# Reviewing a nanobody design against a PqqD family protein

The starting design is a 115-residue nanobody (VHH), modelled against a PqqD family protein from Bacillota, or possibly one domain of it. Residues are numbered sequentially along each chain, with no antibody numbering scheme.

Target sequence: MKLKNEFITYNTDDRQIMVATDTKLFSGLVKSNETAAFIIDCLKEETDEDSIIEKMLQEYDAPREVIAKDVHLVIEKLKGINAIDA

Starting nanobody: QVQLQESGGGLVQPGGSLRLSCAASGSGFYAKSMGWYRQPPGKQREWVATIYGNFLEMYADSVKGRFAISRDNAKNTVYLQMNDLKPEDTAVYYCNAEEDGKISWGQGTQVTVSS

This is the structural model for those sequences.
Amino acid sequence: MKLKNEFITYNTDDRQIMVATDTKLFSGLVKSNETAAFIIDCLKEETDEDSIIEKMLQEYDAPREVIAKDVHLVIEKLKGINAIDA
Amino acid sequence: QVQLQESGGGLVQPGGSLRLSCAASGSGFYAKSMGWYRQPPGKQREWVATIYGNFLEMYADSVKGRFAISRDNAKNTVYLQMNDLKPEDTAVYYCNAEEDGKISWGQGTQVTVSS
Repeated sequence: MKLKNEFITYNTDDRQIMVATDTKLFSGLVKSNETAAFIIDCLKEETDEDSIIEKMLQEYDAPREVIAKDVHLVIEKLKGINAIDA
Repeated sequence: QVQLQESGGGLVQPGGSLRLSCAASGSGFYAKSMGWYRQPPGKQREWVATIYGNFLEMYADSVKGRFAISRDNAKNTVYLQMNDLKPEDTAVYYCNAEEDGKISWGQGTQVTVSS
């Protein structure tokens, strides 16, 4: 899976902003904190949920179950706005 | 069972601001996501903004840059800060919460933007 090319990100001091260049895919704005931004940045290259989870375990001191739930939720919601190429 | 109570609606002039609150009550429950929808006069309910956990906020194009959603998990409350209000923002605003695939709705609060 990979983030569609039409979805572009822009970082501020404390948030990542994401929009779609094609409003037929998504007409809105996404604001992400550091955790969600890390997951979205992983999706800029072809990947899968398990690979993202392993990268997060290297960066965050949290139980695998907690990380896996957060990763799944972010991906599920990105799929809901048509942001993911399966 | 989650019960939702909106507050903060009212009459405001164009360019003004309002802050809506939605308090969730119910035993031992923490909503996975909370959000705001609105129903303009004579139209269907439309999505406004949603917050997922404390890490993802999504906004409709019509409100981006003007509205901000936030959440206080200690109070189990979601807020909608509405700035630069326009007559097109006139609607009944509903909050919702999702837990385990079940969606709960509040009863709504009226926001009227008029000269």

The nanobody sits on the target mainly through CDR2, which runs alongside an exposed strand. Binder Phe55, Glu57 and Tyr59 form backbone hydrogen bonds with target Asn33, Lys31 and Leu29, respectively. Binder Tyr52, Phe55, Leu56 and Met58 reach a neighbouring helical surface that includes target Leu73, Val74, Lys77 and Ile81. Around the edges, Lys32 of CDR1 pairs with target Glu76, and framework residues Asp61 and Lys64 meet target Ser27 and Leu29.

All structures and effects on binding described here are computed, and none is measured. Each trial makes an edit to the template, meaning the best design so far.

## Trial 1: Glu57Gln

Binder Glu57, in CDR2, forms a salt bridge with target Arg15 and lies against target Lys31, to which its backbone is also bonded. With glutamine in its place, the design is expected to be a weaker binder, and the template stays.

The backbone bond survives, but the salt bridge and the packing against Lys31 go, and binder Phe55 loses touch with target Leu73. Removing a negative charge beside basic residues may contribute, though the neighbouring contacts shift too and the cause is not certain.

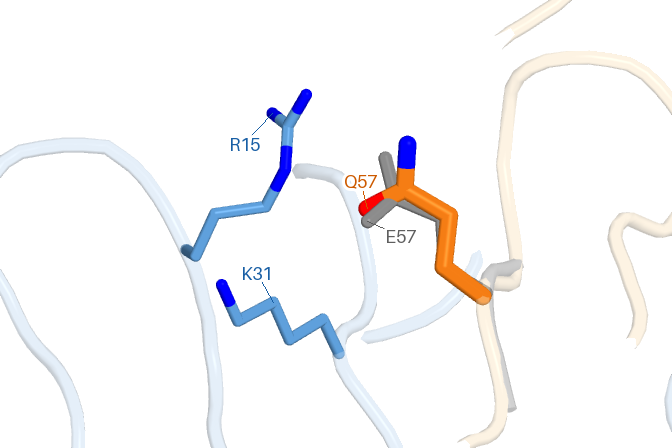
Glu57Gln beside target Arg15 and Lys31, with the old side chain in gray, the new one in orange and target residues in blue. The close-ups each come from a single predicted structure, whose polar contacts are dashed; the text counts only contacts that most of the models share.

## Trial 2: Leu56Val

This edit shortens binder Leu56, a CDR2 residue resting against Val74 on the target's helix. The result is expected to be a much weaker binder and is dropped.

Valine only grazes target Val30, Lys31, Ser32 and Ala36, and binder Glu57 no longer leans on Lys31. Although still hydrophobic, valine branches next to the backbone and probably lacks the reach to fill the space between the target's strand and helices.

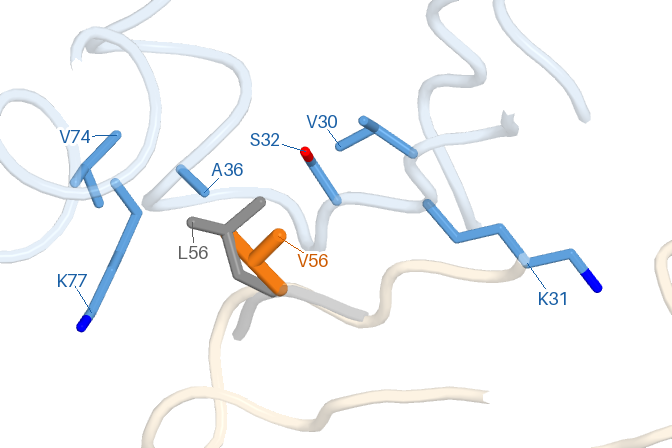
Leu56Val among target Val30, Lys31, Ser32, Ala36, Val74 and Lys77.

## Trial 3: Phe55Asn

The ring of binder Phe55, in CDR2, covers target Asn33, Ala36, Asp70, Leu73 and Val74. Replacing it with asparagine gives what is expected to be a weaker binder, so phenylalanine remains.

Asparagine keeps the backbone bond to target Asn33 and adds another hydrogen bond to that residue, but it gives up the helical contacts. The extra polar bond apparently does not repay the loss of a broad nonpolar surface.

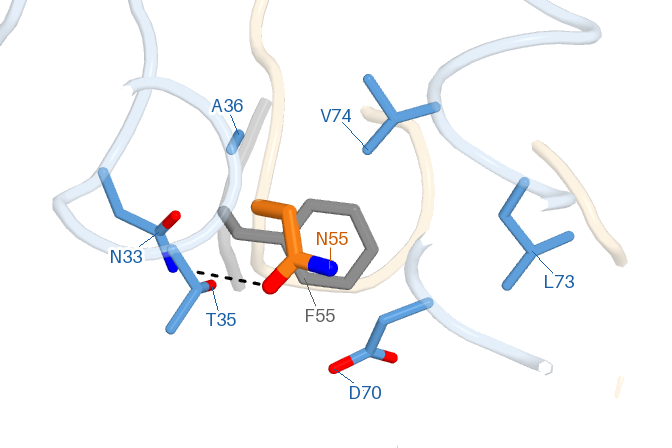
Phe55Asn near target Asn33, Ala36, Asp70, Leu73 and Val74.

## Trial 4: Ser33Asp

Binder Ser33, in CDR1, has no steady contact with the target. The aspartate version is expected to be a stronger binder and becomes the template.

Asp33 forms a salt bridge with target Lys77. Nearby, binder Leu56 gains contact with target Ser32, while Phe55 and Glu57 shed some packing. The likely benefit is that a previously idle position now offers a polar partner to the lysine's amino group.

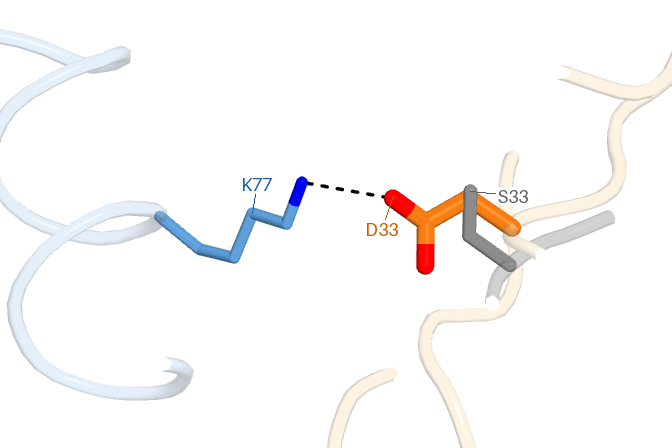
Ser33Asp next to target Lys77.

## Trial 5: Asp33Trp

Tryptophan now replaces binder Asp33, the salt-bridge partner of target Lys77. This design is expected to be a far weaker binder, and aspartate is kept.

The indole lies against Lys77 without pairing with its charge. Binder Tyr52 and Phe55 pick up contacts, but Leu56 loses those with target Ser32 and Lys77. A bulky ring here probably both removes the polar pairing and unsettles the adjoining CDR2.

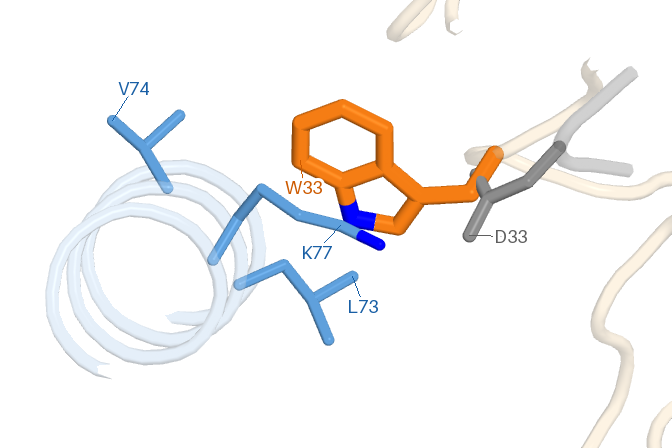
Asp33Trp with target Leu73, Val74 and Lys77.

## Trial 6: Phe55Tyr

In the template, binder Phe55 touches target Asp70, Leu73 and Val74, and this edit adds a hydroxyl to its ring. Expected binding is about the same, which leaves the template unchanged.

Tyrosine hydrogen-bonds to Asp70 and stays against Asp70 and Val74, though no longer Leu73. The ring seems to do the useful work. An exposed hydrogen bond may add little because both partners must give up water to form it.

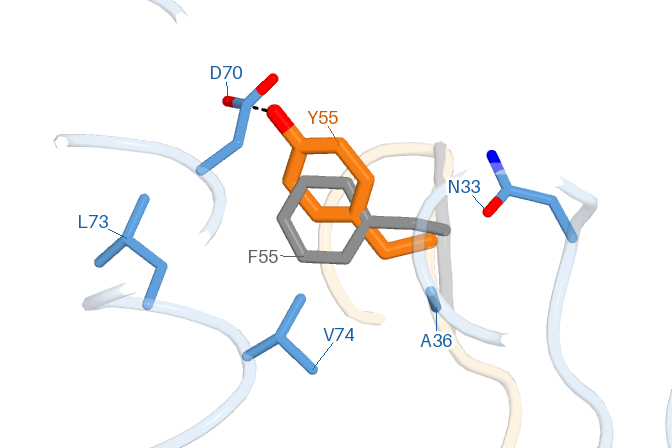
Phe55Tyr near target Asn33, Asp70, Leu73 and Val74.

## Trial 7: Tyr52Leu

Binder Tyr52, in CDR2, leans on target Lys77. Leucine at this position yields a design expected to be a stronger binder, and the edit joins Ser33Asp in the template.

Despite its smaller size, Leu52 reaches target Leu73 and Val74 as well as Lys77. Binder Leu56 shifts its contacts from target Ala36 and Lys77 to Val30, and Phe55 lets go of Leu73. Binder Met58 gains contact with Lys77, and Asp61 gains a backbone bond to target Ser27. A compact aliphatic side chain probably fits the helix better than a flat ring, letting the rest of CDR2 settle along the strand.

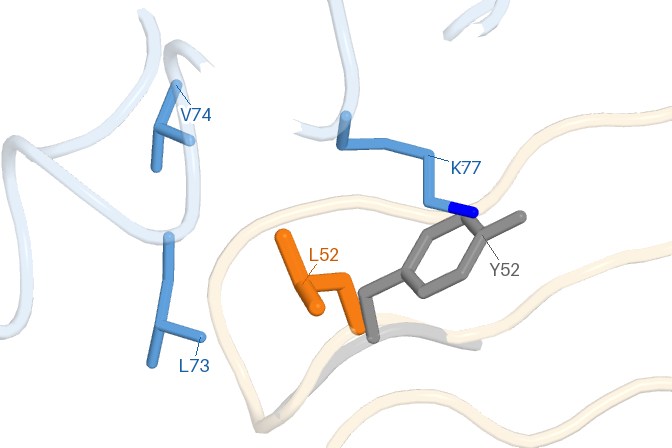
Tyr52Leu against target Leu73, Val74 and Lys77.

## Trial 8: Glu57Ile

Binder Glu57 still has its salt bridge to target Arg15 and its backbone bond to target Lys31. With isoleucine, the design is expected to be neither a stronger nor a weaker binder, and glutamate stays.

The backbone bond persists, while the salt bridge disappears and binder Lys32 loses contact with target Leu73. The bridge therefore looks dispensable in this template, so charge loss alone is a doubtful explanation for the glutamine result. Isoleucine's preference for strands may compensate, or the changed template may matter. The contacts do not settle it.

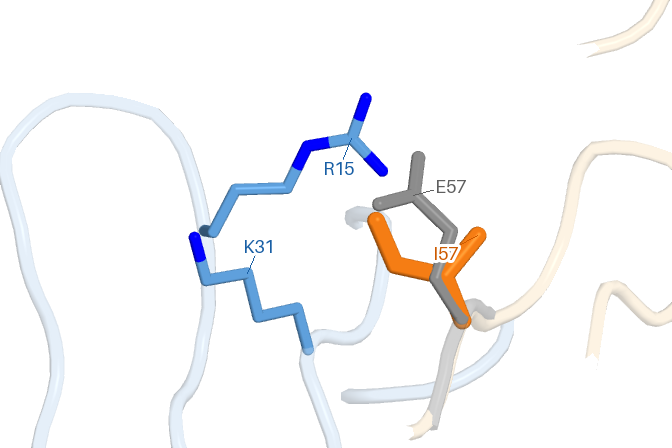
Glu57Ile beside target Arg15 and Lys31.

## Trial 9: Leu56Asn

Binder Leu56 now nestles against Val30 and Ser32 on the target's strand. Asparagine, similar in shape but polar, is expected to make a much weaker binder and is not carried forward.

It touches the same residues, so the contacts alone do not explain the drop. A plausible reason is that an amide loses its water in this sheltered spot without finding hydrogen-bond partners. Together with valine, it suggests that the position needs both reach and nonpolar character.

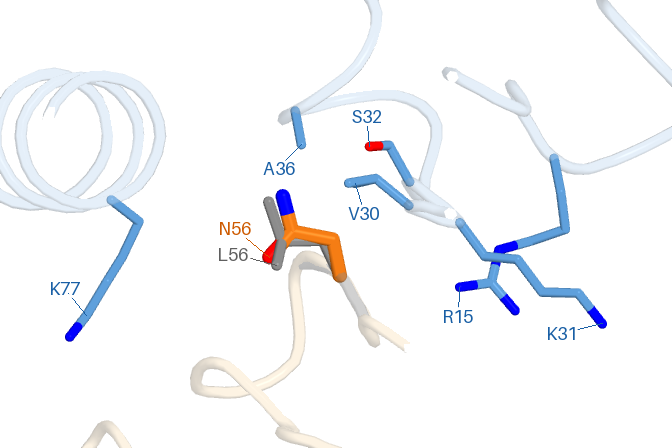
Leu56Asn among target Val30, Lys31, Ser32, Ala36 and Lys77.

## Trial 10: Phe55Asp

Aspartate replaces binder Phe55, whose ring now rests on target Thr35, Asp70 and Val74. A weaker binder is expected, and the template stands.

Asp55 contacts and hydrogen-bonds to target Asn33, but it abandons the helical surface and brings a negative charge close to target Asp70. Binder Lys32 gains a salt bridge to Asp70, while Leu52 and Leu56 lose some packing. Since neutral asparagine also fares worse, losing the ring is probably the shared cause, with repulsion a possible added cost.

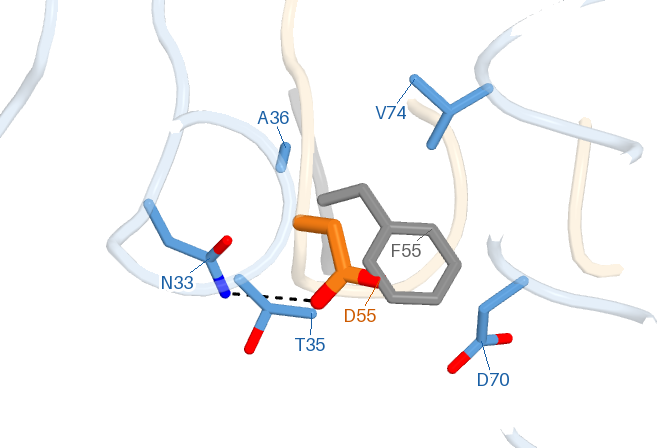
Phe55Asp near target Asn33, Thr35, Asp70 and Val74.

## Trial 11: Asp33Tyr

This edit puts tyrosine in place of binder Asp33, which pairs with target Lys77. The variant is expected to be a much weaker binder, so it is set aside.

Tyrosine makes only glancing contact with the lysine, and its hydroxyl supplies no replacement for the salt bridge. As with tryptophan, a large ring seems poorly suited to presenting a polar group at this short range.

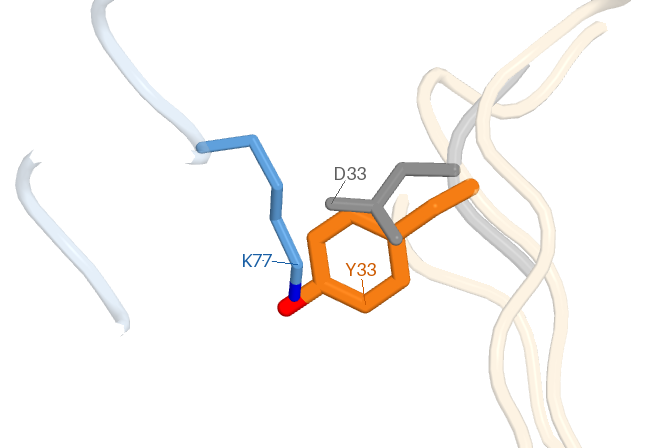
Asp33Tyr next to target Lys77.

## Trial 12: Asp33Asn

Here binder Asp33, the partner of target Lys77, keeps its shape and loses its charge. No real change in binding is expected, and aspartate stays in the template.

The new asparagine hydrogen-bonds to Lys77, and binder Lys32 gains a salt bridge to target Asp70. A short side chain that can accept a hydrogen bond from the lysine appears sufficient, although the added bridge could mask some cost of losing the charge.

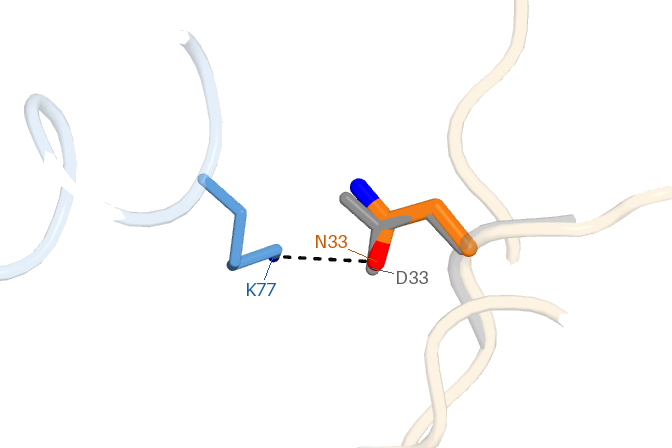
Asp33Asn next to target Lys77.

## Trial 13: Leu56Lys

Binder Leu56, tucked against target Val30 and Ser32, is changed to lysine. The design is expected to be a far weaker binder, and leucine is retained.

The prediction does not place this variant reliably on the target, so its contacts cannot be read. A positive charge is probably costly in a nonpolar space with target Lys31 and Lys77 nearby.

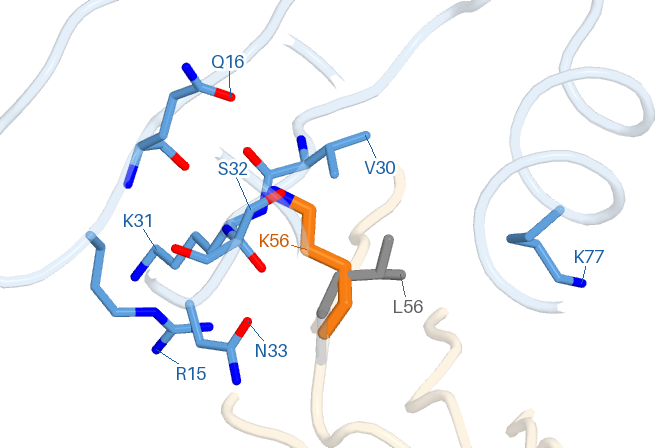
Leu56Lys, laid onto the template's pose, near target Val30, Lys31, Ser32 and Lys77.

## Trial 14: Phe55Tyr

Tyrosine is tried again at binder position 55, now alongside Leu52, where phenylalanine touches target Thr35, Asp70 and Val74. It is expected to be an equally strong binder, and the template does not change.

Tyrosine preserves those contacts and hydrogen-bonds to Asp70, which also gains a salt bridge from binder Lys32. Matching outcomes in both templates suggest that either ring serves and that further polar bonds to Asp70 bring little.

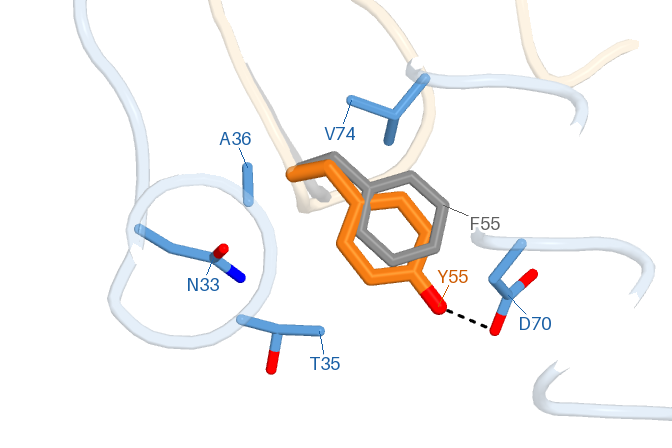
Phe55Tyr near target Asn33, Thr35, Asp70 and Val74.

## Trial 15: Tyr59Leu

In the template, binder Tyr59 of CDR2 engages the target through a backbone bond to Leu29. Leucine leaves expected binding essentially unchanged and is not adopted.

The bond remains, and binder Asp61 gains contact with target Gly28. The position probably tolerates the swap because its main contribution comes from the backbone.

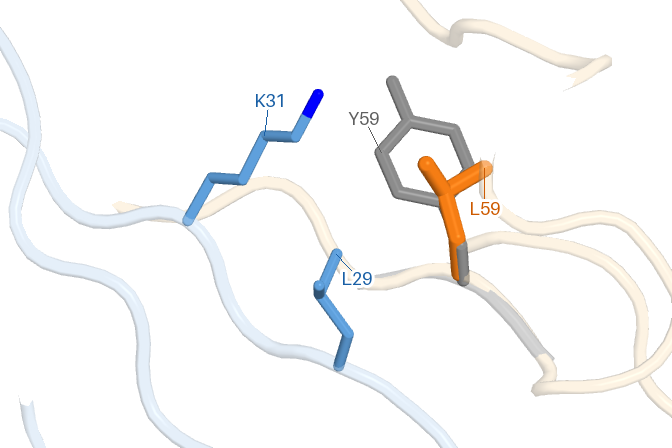
Tyr59Leu beside target Leu29 and Lys31.

## Trial 16: Met58Trp

Binder Met58, in CDR2, sits among target Val30, Lys77 and Ile81. Enlarging it to tryptophan is expected to produce a much weaker binder, so methionine stays.

Tryptophan keeps these contacts and adds target Phe26. However, binder Leu56 trades target Val30 for Ala36, and Asp61 loses its backbone bond to target Ser27. The rigid ring probably wedges the strand pairing out of place, whereas flexible methionine can adapt to the space.

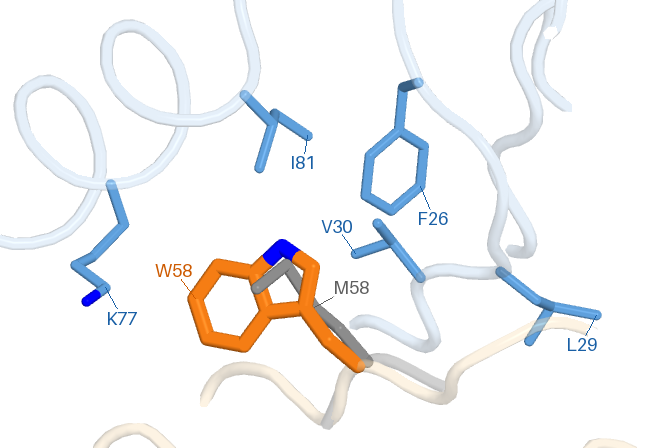
Met58Trp among target Phe26, Leu29, Val30, Lys77 and Ile81.

## Trial 17: Tyr59Ile

Isoleucine replaces binder Tyr59, whose backbone pairs with target Leu29. The design is expected to bind about as well as the template, which is kept.

The backbone bond again holds, and binder Asp61 touches target Gly28. Binder Lys32 and Lys64 lose contact with target Leu73 and Leu29, respectively, at no evident net cost. This supports the inference that side-chain identity at position 59 matters little among the hydrophobic residues tried.

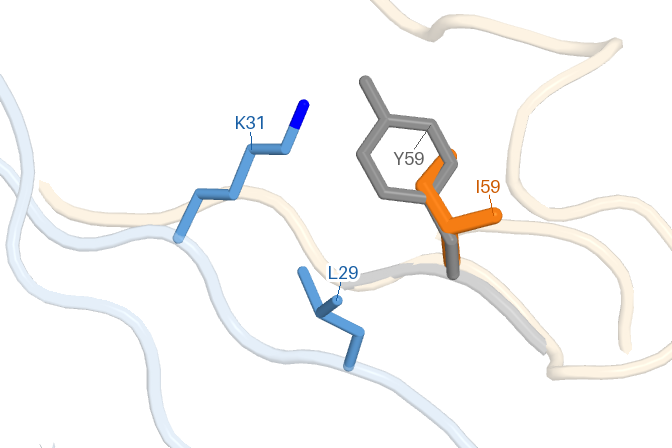
Tyr59Ile beside target Leu29 and Lys31.

## The final design and what the target wants

The best design overall is Ser33Asp/Tyr52Leu. It is expected to be a much stronger binder than the starting nanobody, and its interface is predicted with confidence.

Final nanobody: QVQLQESGGGLVQPGGSLRLSCAASGSGFYAKDMGWYRQPPGKQREWVATILGNFLEMYADSVKGRFAISRDNAKNTVYLQMNDLKPEDTAVYYCNAEEDGKISWGQGTQVTVSS

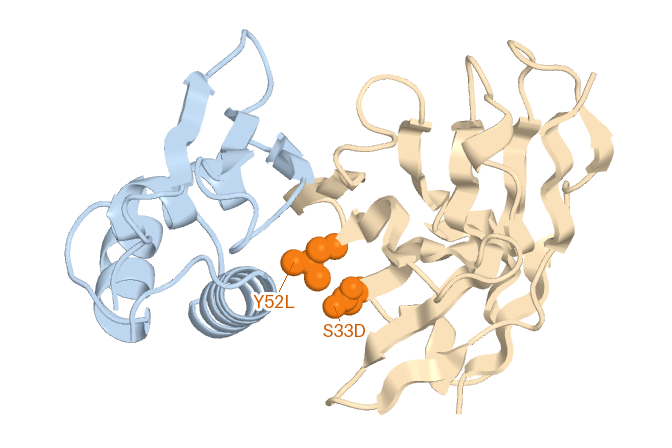
The whole final complex, with the target in pale blue, the binder in pale orange and the side chains of Ser33Asp/Tyr52Leu as orange spheres.

The predictions favor a binder whose backbone pairs along the target from Ser27 to Asn33, using binder positions 55, 57, 59 and 61, while hydrophobic side chains fill the space between that strand and the helices. Within this group, they favor leucine at 52 against target Leu73, Val74 and Lys77, and phenylalanine or tyrosine at 55 over target Asp70 and Val74. They also favor leucine at 56 against target Val30 and Ser32, and methionine at 58 between target Val30 and Ile81. At binder position 33, a short polar partner for target Lys77 is preferred, either aspartate or asparagine.

There is some freedom along the strand. Binder position 59 accepts tyrosine, leucine or isoleucine, and position 57 accepts glutamate or isoleucine, although glutamine is disfavored in the starting design. The predictions argue against large rings at 33, tryptophan at 58, small polar residues at 55, and a shorter, polar or charged replacement for Leu56. Throughout, they favor side chains that fit their site and preserve the strand pairing over those that merely add contacts.